Design review of a minibinder for Spt4

The target is transcription elongation factor Spt4.

Target sequence: MKQVYRACKKCKRITTEKNCAFHPEEKTTPDWLGFVIVAEPANSTIAAKAGIKEKGVYAIKVRQ

Starting binder sequence: QEEFEKRLEKFWELIDEAYKKGKKVALLMDVEEPDEYGYYDVEYLLLDAETKEVLAQLSAYVSEDEYDDLMDESIDAFEEWLENQ

Computed backbone of the complex, before any changes:
């Protein structure tokens, strides 16, 4: 499961790409645990506390 | 891989359906590091996105290979919650 999907080391966004779409210079990693799905970050207390500004799927824990 | 993406699409559909009923929700899958036996404590939580109230929950103690079954079970649990709203 985790081998195909990666998480941005800066914003934790889950992607299949080696670099983050929102932070092109940031690398991604397959070493992540957990995820959260956020539909409307502008109106979400959960997203605000997590620093999530765009809808999407984000890892909860990303290992170095 | 493809199976994980299909399950995420089902969760997105659940989120969209809740929104149509006036409920803003988020889905959280929280996983602790594996214990000495290689098993994970996993929680799937359906949360009110504004209040953080737990609206539905499924918890399990599973191996990594059992995630697909657990995701299917959480989808079923959240669909049941949605039908009662």
């Amino acid at each position: 499961m985790k081998q195909v999907y990666r998480a941005c080391k800066k914003c934790k966004r889950i992607t299949t790409e080696k670099n983050c779409a929102f932070h092109p210079e940031e690398k991604t990693t397959p070493d992540w645990l957990g995820f959260v799905i956020v539909a409307e970050p502008a109106n979400s207390t959960i997203a605000a506390k997590a620093g999530i500004k765009e809808k999407g799927v984000y890892a909860i824990k990303v290992r170095q | 891989q493809e199976e994980f993406e299909k399950r995420l699409e089902k969760f997105w559909e659940l989120i969209d359906e809740a929104y149509k009923k006036g409920k803003k929700v988020a889905l959280l899958m929280d996983v602790e590091e594996p214990d000495e036996y290689g098993y994970y404590d996993v929680e799937y939580l359906l949360l009110d996105a504004e209040t953080k109230e737990v609206l539905a929950q499924l918890s399990a103690y599973v191996s990594e290979d059992e995630y697909d079954d657990l995701m299917d079970e959480s989808i079923d649990a959240f669909e049941e919650w949605l039908e009662n709203q």

The structures and the changes in binding described here are all computed predictions, and none has been measured.

The first design makes the substitution L27R in the starting binder, which is the initial running best. Binder L27, in the first strand, lies against target F35 and I37 and forms a backbone hydrogen bond with I37. If L27R is introduced, binding to the target is predicted to weaken. The variant cannot be placed on the target with confidence, and it is dropped. A likely reason is that a charged side chain is costly to bury against these nonpolar residues.

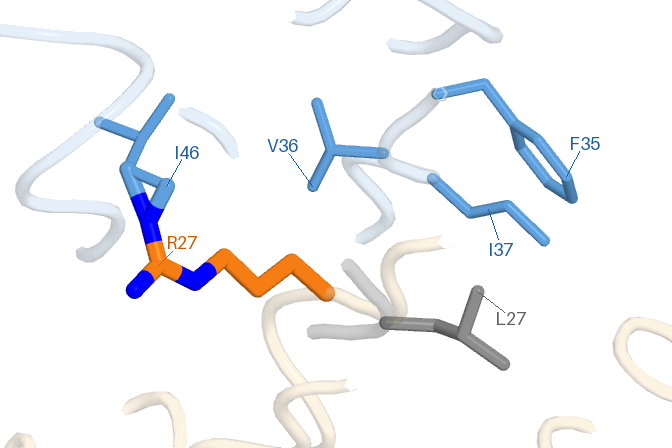
L27R is shown near target F35, V36, I37 and I46, with the old side chain in gray, the new one in orange and the target's residues in blue. Here and below, any dashes link polar atoms that lie close in one sampled model; the description keeps to bonds found in a majority of the models.

Y19R+L27K puts lysine at the same strand position and also replaces binder Y19, which reaches from the first helix to touch and hydrogen bond with target E40. Carrying Y19R+L27K, the binder is expected to bind worse than the running best. No reliable bound structure emerges, and the pair is set aside. A positive charge at position 27 is again a plausible cause, though Y19R may contribute.

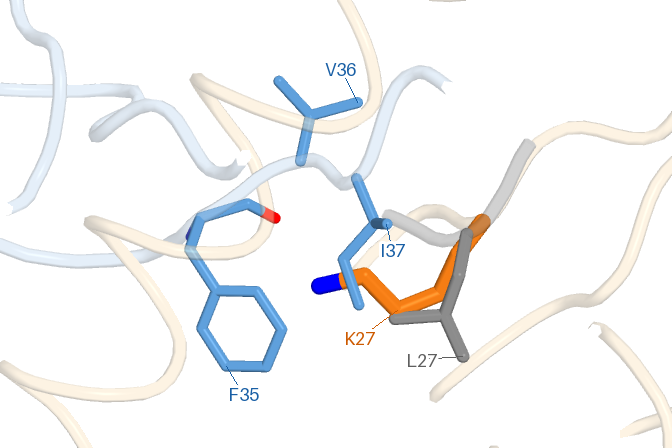
L27K is laid onto the earlier design's pose, beside target F35, V36 and I37.

M29L alters a first-strand residue that contacts target G34 and F35 and pairs its backbone with F35. Relative to the running best, M29L gives a binder of about equal predicted affinity, and it is not kept. Leucine retains both interactions with F35 but leaves G34, which binder V31 now touches. Elsewhere, binder D30 gains a salt bridge to target K61 and binder Y19 loses its hydrogen bond to target E40, so gains and losses may cancel.

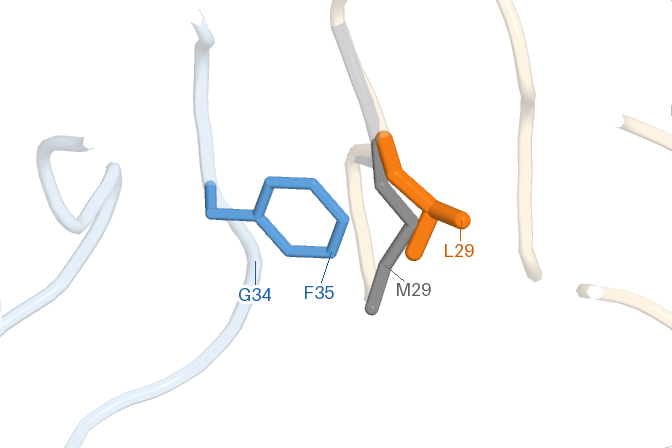
M29L is shown with target G34 and F35.

L27F+L28Y puts aromatic rings at neighbouring strand positions, where binder L27 meets target F35 and I37 and binder L28 meets target V36 and I60. Predicted binding by this variant resembles that of the running best, which stays in place. Each ring keeps the partners of the leucine it replaces, and the backbone bond to I37 survives. Both faces of the strand appear to accept larger, mostly nonpolar side chains without a net benefit.

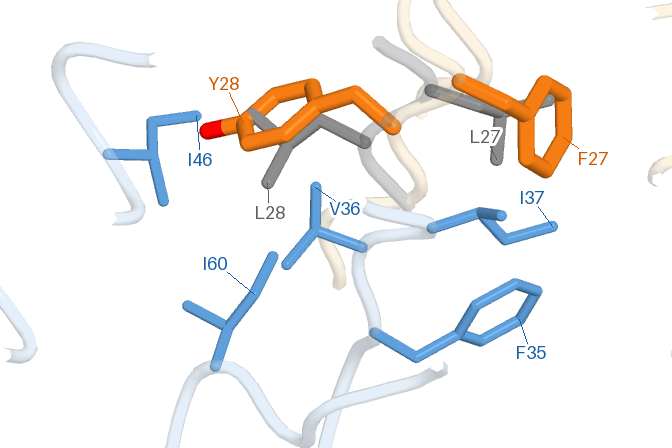
L27F+L28Y is shown with target F35, V36, I37, I46 and I60.

F4I+M29L repeats the leucine substitution beside target G34 and F35 and changes binder F4, a first-helix residue resting on target Y5 and F35. Where F4I+M29L is made, the binder's computed affinity slips. Its position on the target becomes uncertain, and the pair is discarded. Since M29L alone changes little, F4I is the likelier cause, perhaps because isoleucine cannot cover the target's aromatic rings as phenylalanine does.

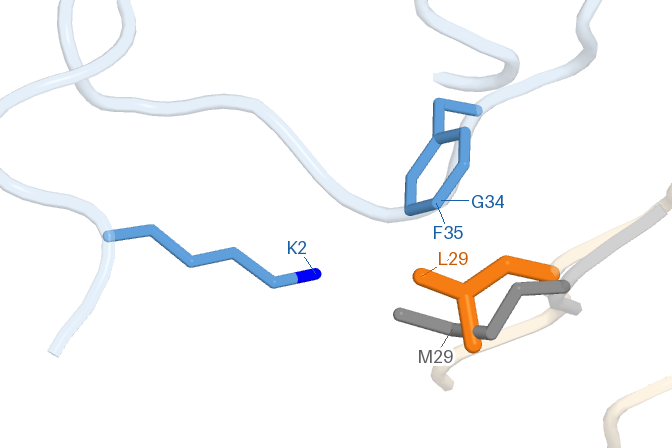
M29L is shown with target K2, G34 and F35.

E2D shortens an acidic side chain near the binder's N terminus that has no consistent contact with the target. If E2D is introduced, binding is predicted to improve, and this design becomes the running best. Binder D2 lies against target Y5 and hydrogen bonds to it, while binder E5 and Y19 lose their hydrogen bonds to target Y5 and E40, respectively. The shorter side chain may hold its carboxylate in a better position for Y5.

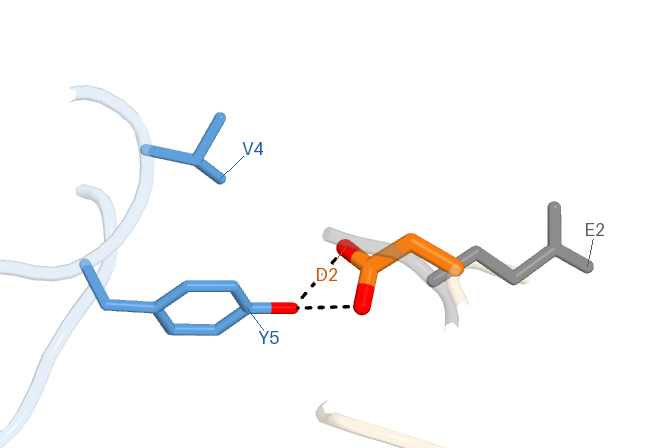
E2D is shown with target V4 and Y5.

A26V enlarges a first-strand residue that only grazes target I37 and I46. Carrying A26V, the binder is modelled to bind better than the running best, so the substitution joins E2D. Valine settles against target I46, and binder V31 gains contact with target G34. The added methyl groups probably fill nonpolar space that alanine leaves open, and valine's branched shape suits a strand.

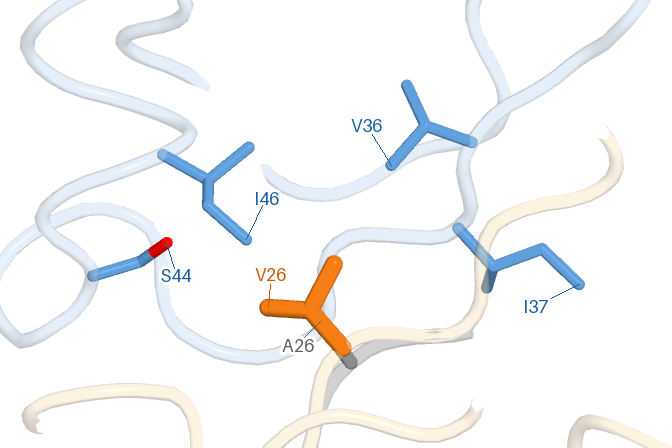
A26V is shown with target V36, I37, S44 and I46.

Y19L+V26T replaces binder Y19, now resting on target A39 and E40, along with the valine that meets target I46. Relative to the running best, the pair makes a far poorer predicted binder, and it is dropped. There is no dependable model of the complex. Threonine would bring a hydroxyl to a nonpolar contact, and leucine has less reach than tyrosine, but their effects cannot be separated.

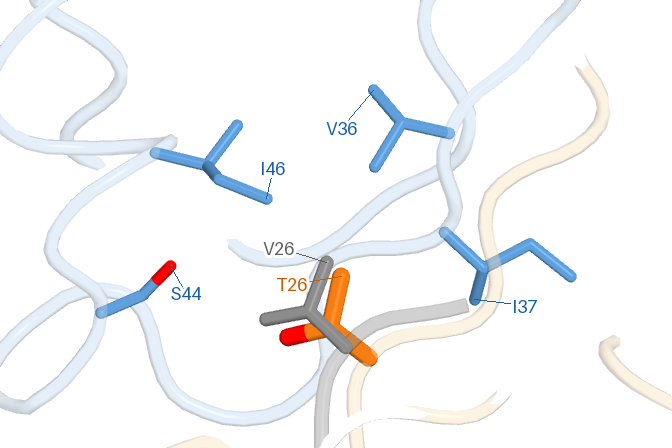
V26T is shown with target V36, I37, S44 and I46.

K24F+V31T changes binder K24, a loop residue that forms a salt bridge with target E40, and binder V31, which touches target L33 and G34 and hydrogen bonds through its backbone to target K61. Predicted binding by this variant trails that of the running best by a wide margin, and neither substitution is kept. The bound arrangement is too uncertain to interpret. The removal of the lysine's charge, the added polarity at position 31, or both could be responsible.

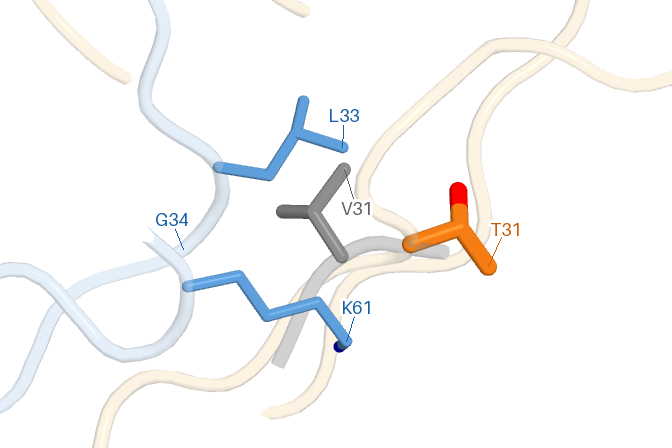
V31T is laid onto the earlier design's pose, beside target L33, G34 and K61.

E50H alters a binder loop residue whose backbone hydrogen bonds to target T45. Where E50H is made, predicted affinity is preserved, and the running best is unchanged. Histidine makes the same bond, as is reasonable for an interaction that does not use the side chain.

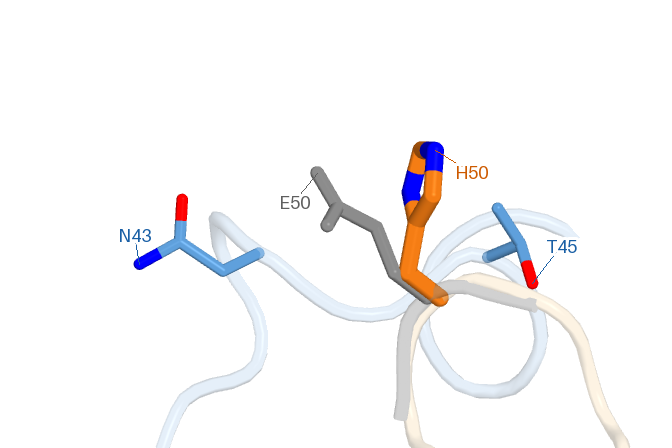
E50H is shown with target N43 and T45.

L28M+K52G changes the strand residue lying on target V36 and I60, together with binder K52, a loop residue that contacts target I46 and sits close to target K49. If L28M+K52G is introduced, binding is expected to improve, and both substitutions enter the running best. Methionine keeps the contacts with V36 and I60, while glycine only brushes I46. Relief of repulsion between the lysines may help, as may the fit of a flexible methionine, but neither substitution is tested alone.

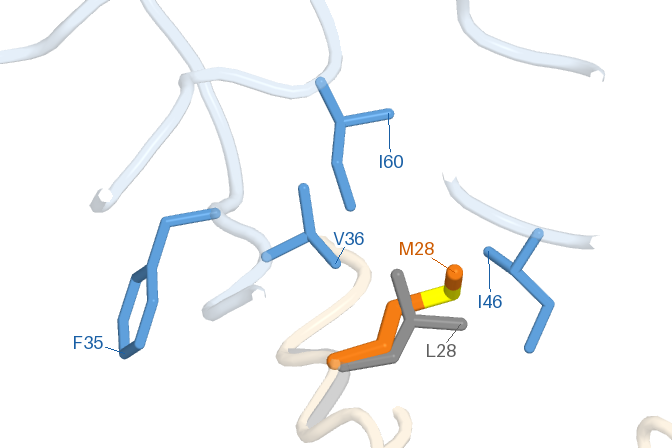
L28M is shown with target F35, V36, I46 and I60.

L27F is next made by itself, at a point where binder L27 meets target I37 through both side chain and backbone. Carrying L27F, the binder is predicted to bind like the running best, so leucine stays. The ring keeps those interactions and also reaches target F35, while binder F4 loses contact with target W32. Position 27 again seems to need nonpolar character more than extra size.

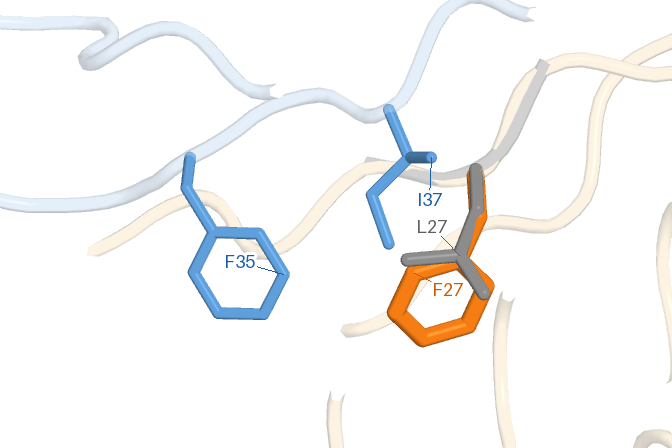
L27F is shown with target F35 and I37.

E33Q+D48M removes two negative charges from the binder. E33, in a loop, touches target L33 and forms a salt bridge with target R63, while D48, in the second strand, scarcely reaches target I46. Relative to the running best, E33Q+D48M makes a better predicted binder, and both substitutions are carried forward. Glutamine stays against L33 without the salt bridge, and methionine remains at the fringe of I46. Binder D2 gains packing against target Y5, but binder F4, D30 and V31 lose touch with target W32, I60 and G34, respectively. These contacts do not explain the improvement, and neither substitution can be credited alone.

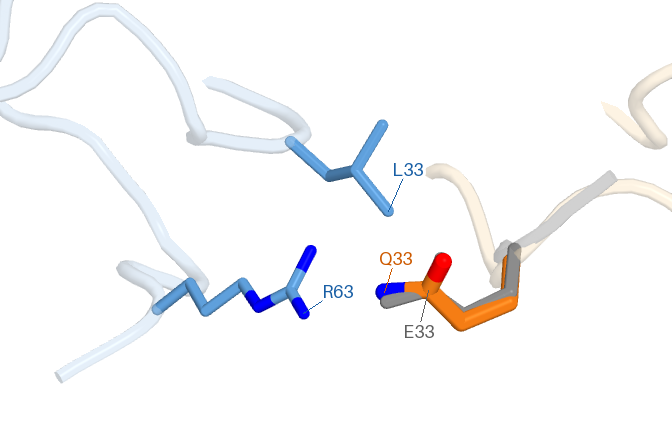
E33Q is shown with target L33 and R63.

M28S+E50H puts a small polar residue in place of the methionine covering target V36 and I60, and repeats the histidine at the backbone contact with target T45. Computed binding by this variant falls behind that of the running best, and the pair is set aside. Serine still touches V36 but not I60, and histidine keeps the T45 bond. New contacts elsewhere, including a salt bridge from binder K24 to target E40, do not make up the difference. Because E50H alone is about neutral in an earlier design, lost nonpolar bulk at position 28 is the probable cause.

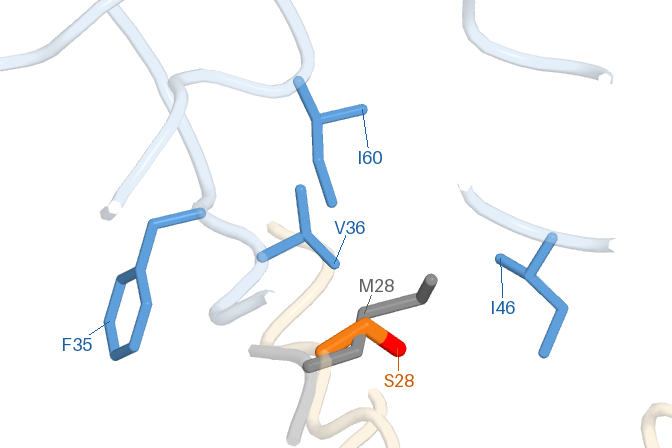
M28S is shown with target F35, V36, I46 and I60.

F11W+A49D enlarges binder F11, a first-helix residue against target F35 and I37, and adds charge at binder A49, a loop residue that touches target S44 and hydrogen bonds through its backbone to target T45. Where F11W+A49D is made, predicted affinity falls sharply, and the pair is discarded. No trustworthy placement on the target is found. Tryptophan may crowd the nonpolar patch, or aspartate may disturb the loop's close approach, and this design cannot distinguish the two.

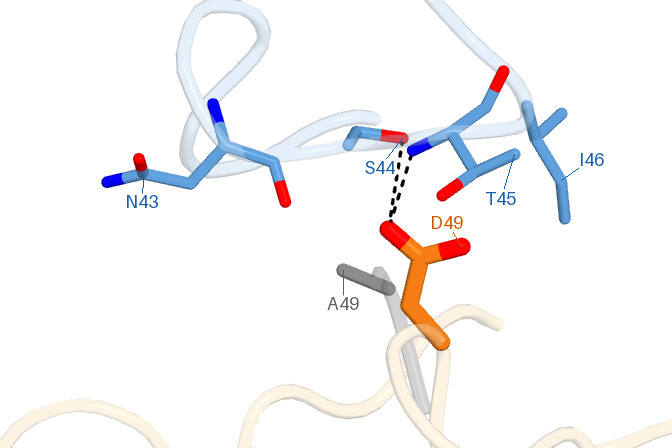
A49D is shown with target N43, S44, T45 and I46.

E50M puts a nonpolar side chain on the binder loop residue whose backbone bonds to target T45. If E50M is introduced, binding is predicted to stay about the same, and glutamate is retained. Methionine preserves the bond and adds a contact with target N43 to no clear effect. As with histidine, the backbone appears to matter more here than the side chain.

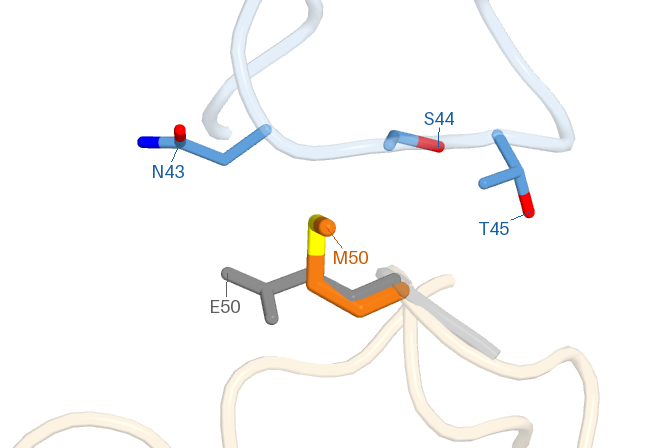
E50M is shown with target N43, S44 and T45.

The best design overall carries E2D+A26V+L28M+E33Q+D48M+G52 in place of K52 (K52G). It is predicted to bind far better than the starting binder, and its interface is modelled with confidence.

Final binder sequence: QDEFEKRLEKFWELIDEAYKKGKKVVLMMDVEQPDEYGYYDVEYLLLMAETGEVLAQLSAYVSEDEYDDLMDESIDAFEEWLENQ

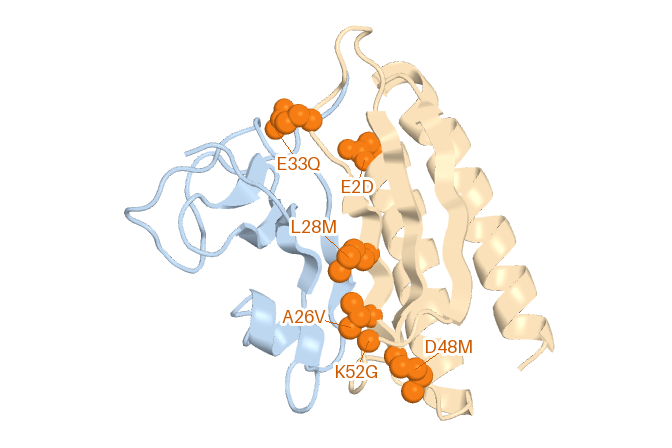
The whole final complex is shown with the target in pale blue, the binder in pale orange and the side chains that differ from the start as orange spheres.

The predictions favor a binder whose first strand pairs with the target's, with backbone hydrogen bonds from binder positions 27 and 29 to target I37 and F35. The side chains along this stretch do best when largely nonpolar: valine at 26 against target I46, leucine or phenylalanine at 27, a residue as long as methionine at 28 to span target V36 and I60, and methionine or leucine at 29. The binder's first helix supplies more nonpolar cover, with F4, L8, F11, W12 and I15 over target F35 and I37, and Y19 beside target A39 and E40. Of these, L8, W12 and I15 are never varied, so their role rests on the modelled contacts alone.

At the edges, the predictions favor aspartate at binder position 2 for target Y5, and the best design has binder D30 and E32 in salt bridges with target K61. The backbone of binder positions 49 and 50 holds target T45, and position 50 accepts quite different side chains. Binding is predicted to improve in the paired substitutions that remove the charges at binder positions 33, 48 and 52, so the salt bridge to target R63 appears dispensable.

The predictions argue most directly against positive charge at binder position 27, and probably against a small polar residue at 28 or loss of the ring at 4. Y19L+V26T, K24F+V31T and F11W+A49D bring the largest predicted losses and are best avoided, although the responsible substitution in each pair remains unknown.